# Side-chain replacements in a nanobody against a universal stress protein

The target was a universal stress protein from Klenkia.

Target sequence: MELGQVDGSWPGADAWLVCGVSGSPNSRAALRWALREAAERDAKVMAVRVWAGGAAAARAECERDLVATVRAAVQDTGVRGRTWVRLLDGDPDGVLAALAEEADLLVLGSHEVSHGG

Starting nanobody, numbered sequentially along the chain: QVQLQESGGGLVQAGGSLRLSCAASGRTFITFAMGWFRQAPGKEREFVATVLLDSGETVYADFVKGRFTLSRDNAKNMVYLQMNSLKPEDTAVYYCGATSLIEIATSPSDYDYWGQGTQVTVSS

In silico complex, binder last:
């Protein structure tokens, strides 16, 4: 099953993989995969989590967890120099959909993304 | 948007000291690291120092190690560059940069956001 259509502009100077990061074991595995794939494609990774609202202290904790998770994945894979981290505000489905419109590939932490369907 | 505002530049005699400050504001993106770069007329922007905001880990360019100290105040979203033993060769516009690249970043191309710059002039 394909979760989305991969743009035929691979590889490009501005190629991006967007990876949703929840901190779960599946999410950590998906991020490691995305890092390795980005290295293979000479692409960049945007590791993203969406904050839907809540107390400022909870948001700060979420941010620290996100950074720690991404740092661990970089250490585990040895894939360096290509991973940016974002904690974005908004509706998760809407924010991820908007990012997917700009990305060459979307990788979700709860499922591995399959190419071609 | 992340906005960066430098301050603390000025004219100082050789051997003197200056303390540069960079204030970060805006909450659109994680600012993982902040750093200082400098640019003399006719030259490319070159790395001076950077710090990871969560751990405090710092990296300095070889030519400034021992004379400059980079520090941070996370409560105020500030980084500071204490510059001692200044030389005429340190004369440049100093820029604060910020990035959400997860690693220590020493190249200008790794930085997402820049301040307007502050002039440092060291007279002999």
């Amino acid at each position: 099953m394909e979760l989305g259509q991969v743009d035929g502009s691979w590889p490009g100077a501005d190629a991006w993989l967007v990876c949703g990061v929840s901190g779960s074991p599946n999410s950590r595995a998906a991020l490691r995969w995305a890092l390795r794939e980005a290295a293979e494609r000479d692409a960049k990774v945007m590791a993203v989590r969406v904050w839907a609202g809540g107390a400022a202290a909870a948001r700060a904790e979420c941010e620290r967890d996100l950074v720690a998770t991404v740092r661990a994945a970089v250490q585990d894979t040895g894939v360096r120099g290509r991973t940016w981290v974002r904690l974005l505000d908004g509706d998760p489905d809407g924010v991820l959909a908007a990012l997917a419109e700009e990305a060459d590939l979307l990788v979700l932490g709860s499922h591995e993304v399959s190419h071609g369907g | 948007q992340v906005q960066l505002q430098e301050s603390g530049g000025g004219l100082v005699q050789a051997g003197g000291s200056l303390r540069l400050s960079c204030a970060a504001s805006g909450r659109t993106f994680i600012t993982f690291a902040m750093g200082w770069f400098r640019q003399a007329p006719g030259k490319e922007r070159e790395f001076v120092a950077t710090v990871l905001l969560d751990s405090g880990e710092t990296v300095y360019a070889d030519f400034v190690k021992g004379r400059f100290t980079l520090s941070r105040d996370n409560a105020k979203n500030m980084v500071y560059l204490q510059m001692n033993s200044l030389k005429p060769e340190d004369t440049a516009v100093y820029y604060c940069g910020a990035t959400s690249l997860i690693e220590i970043a020493t190249s200008p191309s790794d930085y997402d956001y820049w301040g307007q710059g502050t002039q440092v002039t060291v007279s002999s």

All structures and outcomes were inferred from computational predictions rather than measured.

Round 1. Replacing binder Ile30 with Ser, Leu101 with Gly and Glu103 with Ser gave a far poorer predicted binder, with no reliable pose. Ile30, in CDR1, had lain against target Glu63, Leu66, Val67, Arg86 and Leu87. In CDR3, Leu101 had covered target Gly81 through Trp84, while Glu103 had touched target Arg80 and hydrogen-bonded to the Gly81 backbone. The smaller side chains probably gave up too much packing, although their effects could not be separated.

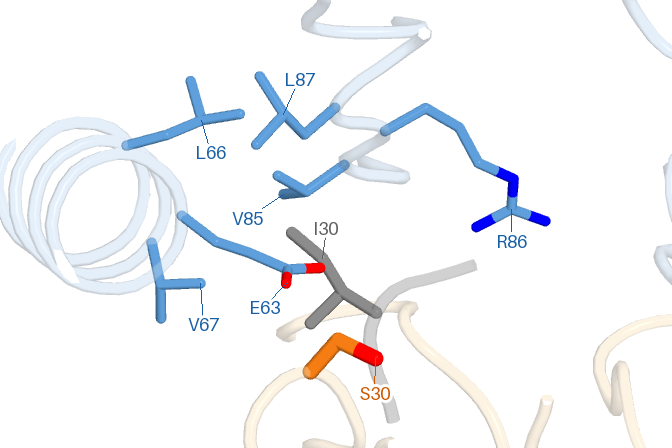
Ile30 to Ser near target Glu63, Val67 and Leu87, with the old side chain gray, the new one orange and target residues blue. In every panel, a dashed line is a polar contact in that particular model; the description keeps to bonds found in a majority of the models.

Round 2. Asp110 to Glu, in CDR3 of the starting design, was predicted to be neutral. Both side chains only grazed target Trp84, so the extra methylene apparently reached nothing useful. Asp110 stayed.

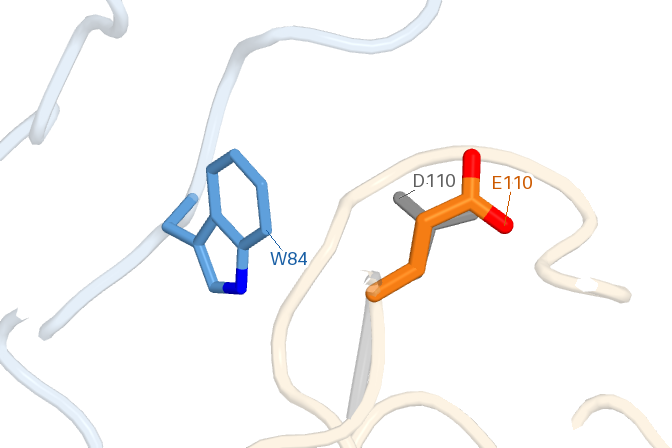
Asp110 to Glu beside target Trp84, with the old binder overlaid on the new pose.

Round 3. The CDR2 replacement Asp54 to Gln was computed to be favorable and was carried forward. A salt bridge with target Arg71 became a hydrogen bond, and binder Ile30 lost its contact with target Val67. These changes did not readily explain the gain, but they suggested that the charge pair was dispensable.

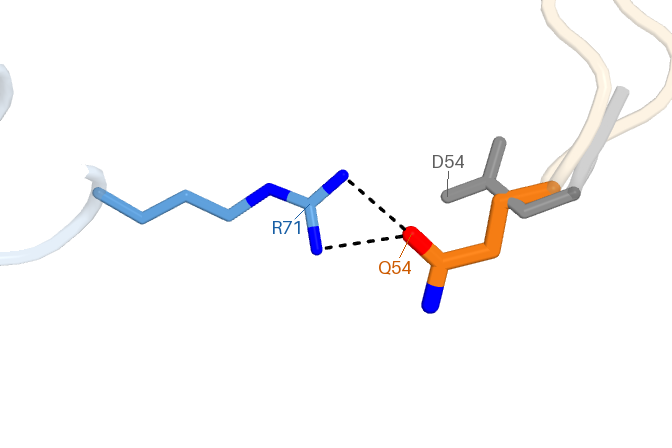
Asp54 to Gln beside target Arg71, with the old binder overlaid on the new pose.

Round 4. With Arg27 to His, Ser100 to Ile and Asp112 to Val, the modelled interaction became much weaker, and the binder could not be placed with confidence. Arg27 had made no consistent contact. Ser100, however, had paired its backbone with that of target Val85 and hydrogen-bonded to target Arg86, while Asp112 had formed a hydrogen bond to target Trp84 and a salt bridge with Arg86. Nonpolar side chains cannot supply such polar bonds, which made the two CDR3 replacements the likelier causes.

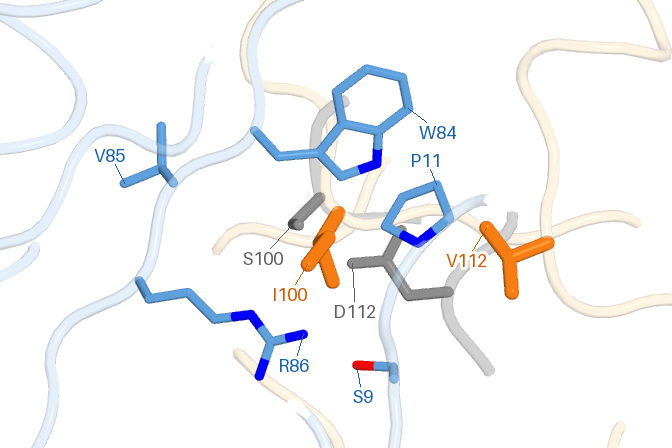
Ser100 to Ile and Asp112 to Val near target Trp84, Val85 and Arg86.

Round 5. Leu101 to Pro was predicted to be strongly deleterious and left no dependable pose. The leucine had rested on target Gly81 through Trp84, between binder Ser100 and Ile102, whose backbones bonded to a target strand. Proline restricts the backbone and lacks an amide hydrogen, so it may have disrupted this pairing as well as the packing.

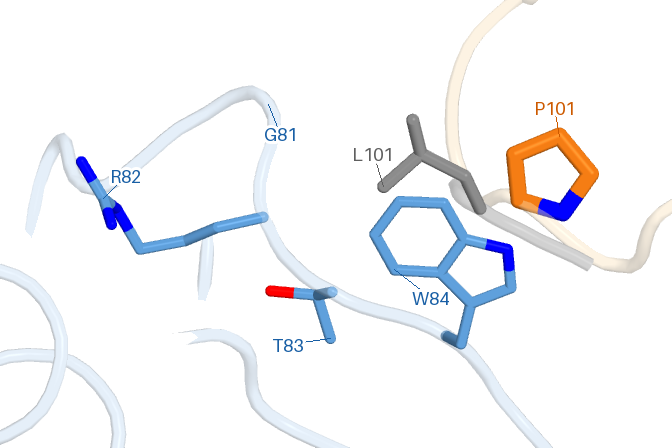
Leu101 to Pro beside target Gly81, Arg82, Thr83 and Trp84.

Round 6. Changing Ile30 to Lys produced a much poorer predicted binder whose position on the target was uncertain. The isoleucine had fitted against target Glu63, Val85, Arg86 and Leu87. Although lysine could in principle pair with Glu63, a long, charged chain probably suited this partly nonpolar patch poorly, especially beside Arg86.

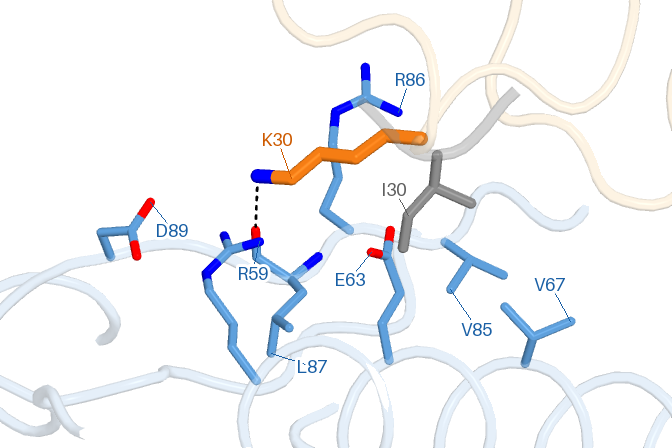
Ile30 to Lys among target Glu63, Val85, Arg86 and Leu87.

Round 7. Together, Ile30 to Leu, Gln54 to Glu and Glu103 to Arg were computed to be highly unfavorable, and no convincing complex emerged. Leucine altered the shape presented to the patch around target Glu63, and glutamate restored a negative charge where Gln54 had bonded to target Arg71. Arginine put a positive charge where Glu103 had touched target Arg80. Poor fit at position 30 and repulsion at 103 were both plausible, but neither was isolated.

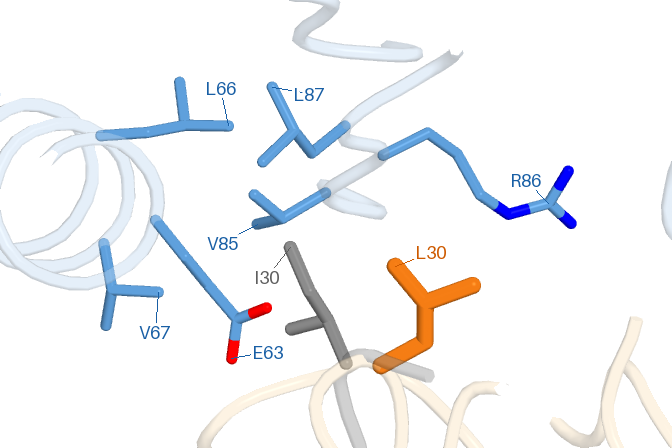
Ile30 to Leu, overlaid on the earlier pose, near target Glu63, Val67 and Leu87.

Round 8. Gln54 to Ser, Gly56 to Asp and Glu103 to Asp strengthened the modelled interaction, giving the best design so far. Ser54 only brushed target Arg71, and position 56 made no lasting contact before or after. Whereas Glu103 had leaned on target Arg80, the shorter Asp103 lay against target Gly81 and hydrogen-bonded to its backbone. Binder Ile30 also regained target Val67, and binder Ile102 added packing against target Thr83. A closer fit of CDR3 may have helped, though the gain belonged to the three replacements jointly.

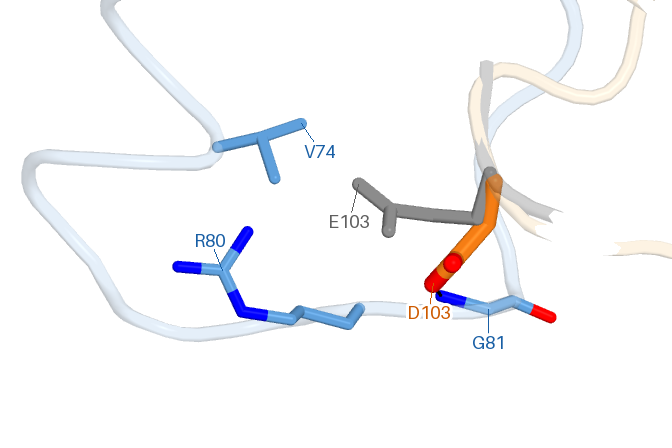
Glu103 to Asp near target Val74, Arg80 and Gly81.

Round 9. Ser109 to Asp, in CDR3, left the modelled interaction about the same and was not kept. Either residue made only glancing contact with target Lys44 and Trp84, and the new carboxylate formed no salt bridge with the lysine.

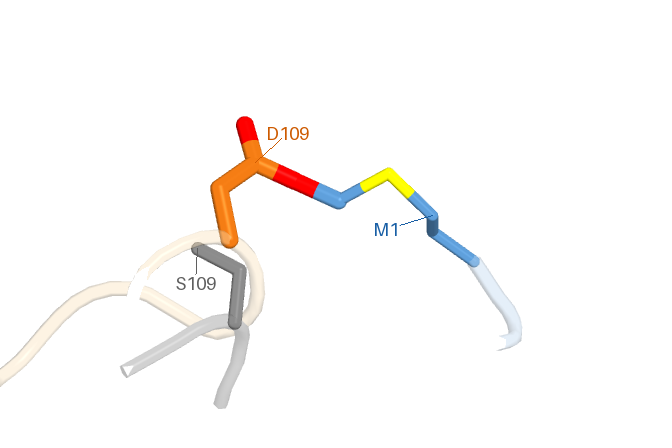
Ser109 to Asp, shown with target Met1.

Round 10. Ser100 to Phe was computed to be unfavorable. The backbone bond to target Val85 survived, and the ring settled against target Trp84 and Arg86, but the serine's other hydrogen bonds to Val85 and Arg86 disappeared. Binder Asp112 lost its salt bridge with Arg86, and binder Ile30 lost target Val67. The added packing, even with a new hydrogen bond from binder Ser54 to target Arg71, apparently did not repay these losses.

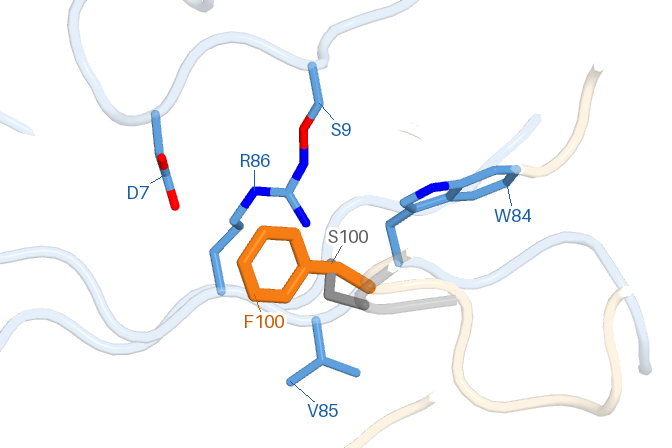
Ser100 to Phe beside target Trp84, Val85 and Arg86.

Round 11. The combination of Gly26 to Trp, Arg27 to Phe, Leu101 to Arg and Tyr113 to Gly made a better predicted binder, and all four were retained. Arg101 kept the leucine's packing against target Gly81 and Trp84, gave up Arg82 and Thr83, and added a hydrogen bond to the Gly81 backbone. Its long hydrocarbon stem and polar tip may have suited this mixed surface. The other three new residues made no persistent target contact. Elsewhere, binder Phe29 and Asp110 gained packing against target Arg86 and Trp84, respectively, while binder Ile30 lost Arg86. No single replacement could be credited.

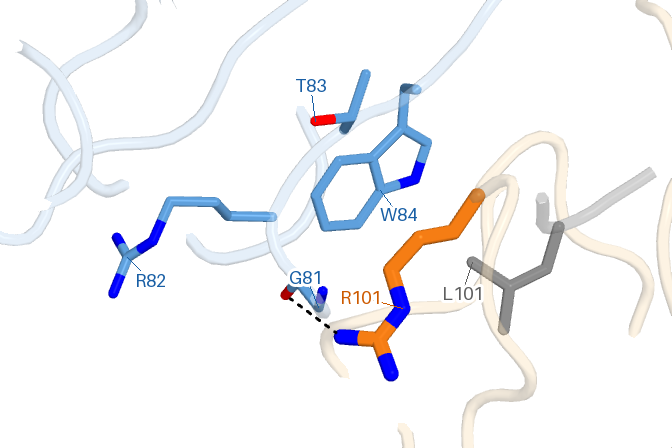
Leu101 to Arg beside target Gly81, Arg82, Thr83 and Trp84.

Round 12. After Ile30 to Leu, Arg101 to Leu and Ala105 to Pro, the modelled interaction was far weaker than in the best design so far. Leu30 still touched target Glu63 but exchanged Val67 for Val85. Leu101 recovered its earlier packing without the hydrogen bond to target Gly81, and binder Asp110 lost its packing against target Trp84. Position 105 remained out of steady contact, although proline could have reshaped the loop. Leu30 had now appeared in two much poorer predicted binders, but never alone.

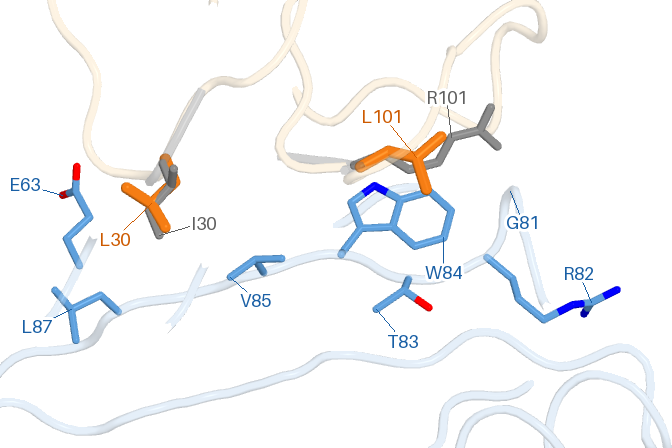
Ile30 to Leu and Arg101 to Leu near target Glu63, Gly81, Trp84 and Val85.

Round 13. Ile102 to Ser, Asp103 to Ile and Asp112 to Ala were predicted to be severely deleterious, leaving the pose unresolved. Ile102 had nestled against Val70 and Arg71 of the target helix and Val85 of the strand, while bonding through its backbone to target Thr83. Serine was probably too small and polar for that site. The other replacements removed the acidic groups beside target Arg80 and Arg86, so all three may have contributed.

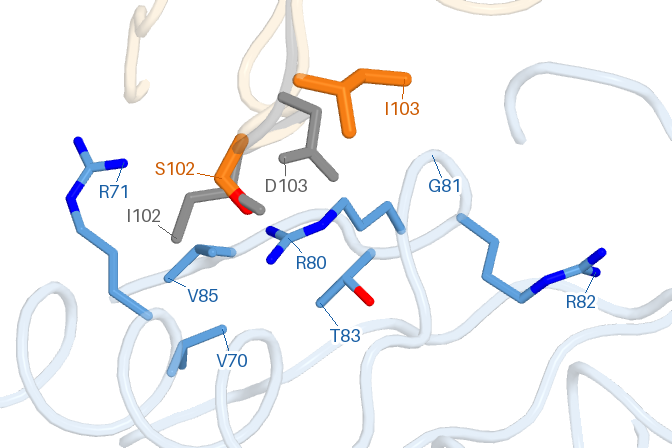
Ile102 to Ser and Asp103 to Ile, overlaid on the earlier pose, near target Val70, Arg71, Arg80 and Gly81.

Round 14. Ser100 to Asn, Ser109 to Arg, Tyr111 to Lys and Asp112 to Glu were computed to be very unfavorable, with no trustworthy placement of the binder. Ser109 and Tyr111 had only skimmed the target near Pro11, whereas Ser100 and Asp112 had bonded to target Trp84, Val85 and Arg86 between them. Asparagine and glutamate preserved polarity but added length, perhaps spoiling the geometry of those bonds. The new positive charges, one near target Lys44, could also have mattered.

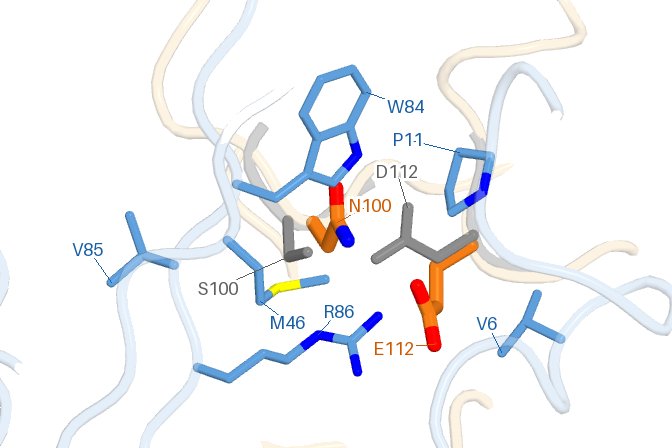
Ser100 to Asn and Asp112 to Glu, overlaid on the earlier pose, near target Trp84, Val85 and Arg86.

Round 15. Asp103 to Leu alone yielded a far poorer predicted binder without a well-defined pose. The aspartate had lain against target Arg80 and Gly81 and hydrogen-bonded to the Gly81 backbone. Leucine is similarly branched but nonpolar, which suggested that this site favored a carboxylate, consistent with the earlier tolerance of glutamate.

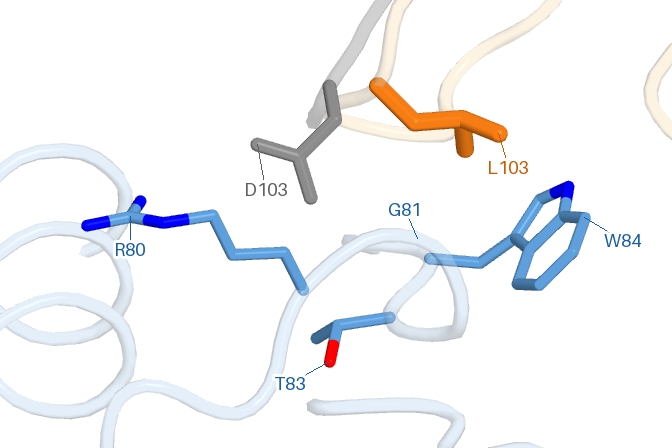
Asp103 to Leu, overlaid on the earlier pose, near target Arg80 and Gly81.

The best design overall came from round 11 and carried Gly26 to Trp, Arg27 to Phe, Asp54 to Ser, Gly56 to Asp, Leu101 to Arg, Glu103 to Asp and Tyr113 to Gly. It was a far better predicted binder than the starting nanobody, although confidence in its modelled interface was only moderate.

Final sequence: QVQLQESGGGLVQAGGSLRLSCAASWFTFITFAMGWFRQAPGKEREFVATVLLSSDETVYADFVKGRFTLSRDNAKNMVYLQMNSLKPEDTAVYYCGATSRIDIATSPSDYDGWGQGTQVTVSS

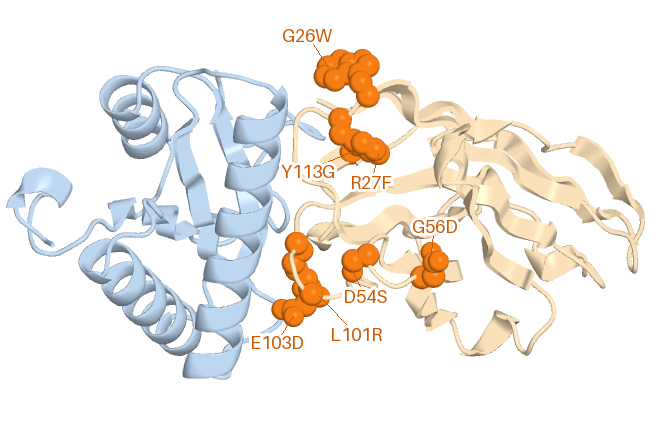
The final complex, with the target pale blue, the binder pale orange and side chains that differ from the start as orange spheres.

Against this target, the predictions favored a CDR3 whose backbone paired with target Thr83 and Val85. Within that loop, they preferred a small, polar serine at 100, a residue able to pack and hydrogen-bond, such as arginine, at 101, and a hydrophobic isoleucine at 102. Aspartate suited both position 103, beside target Arg80 and Gly81, and position 112, beside target Trp84 and Arg86. Support for Arg101, Ile102 and Asp112 came only from contacts and combined replacements. In CDR1, the favored design held Ile30 against the target helix, flanked by the aromatic contacts of Phe29 and Phe32, which were never varied. Binder positions 54, 109 and 110 were more tolerant. The predictions argued most directly against lysine at 30, a bulky ring at 100, proline at 101 and a nonpolar side chain at 103.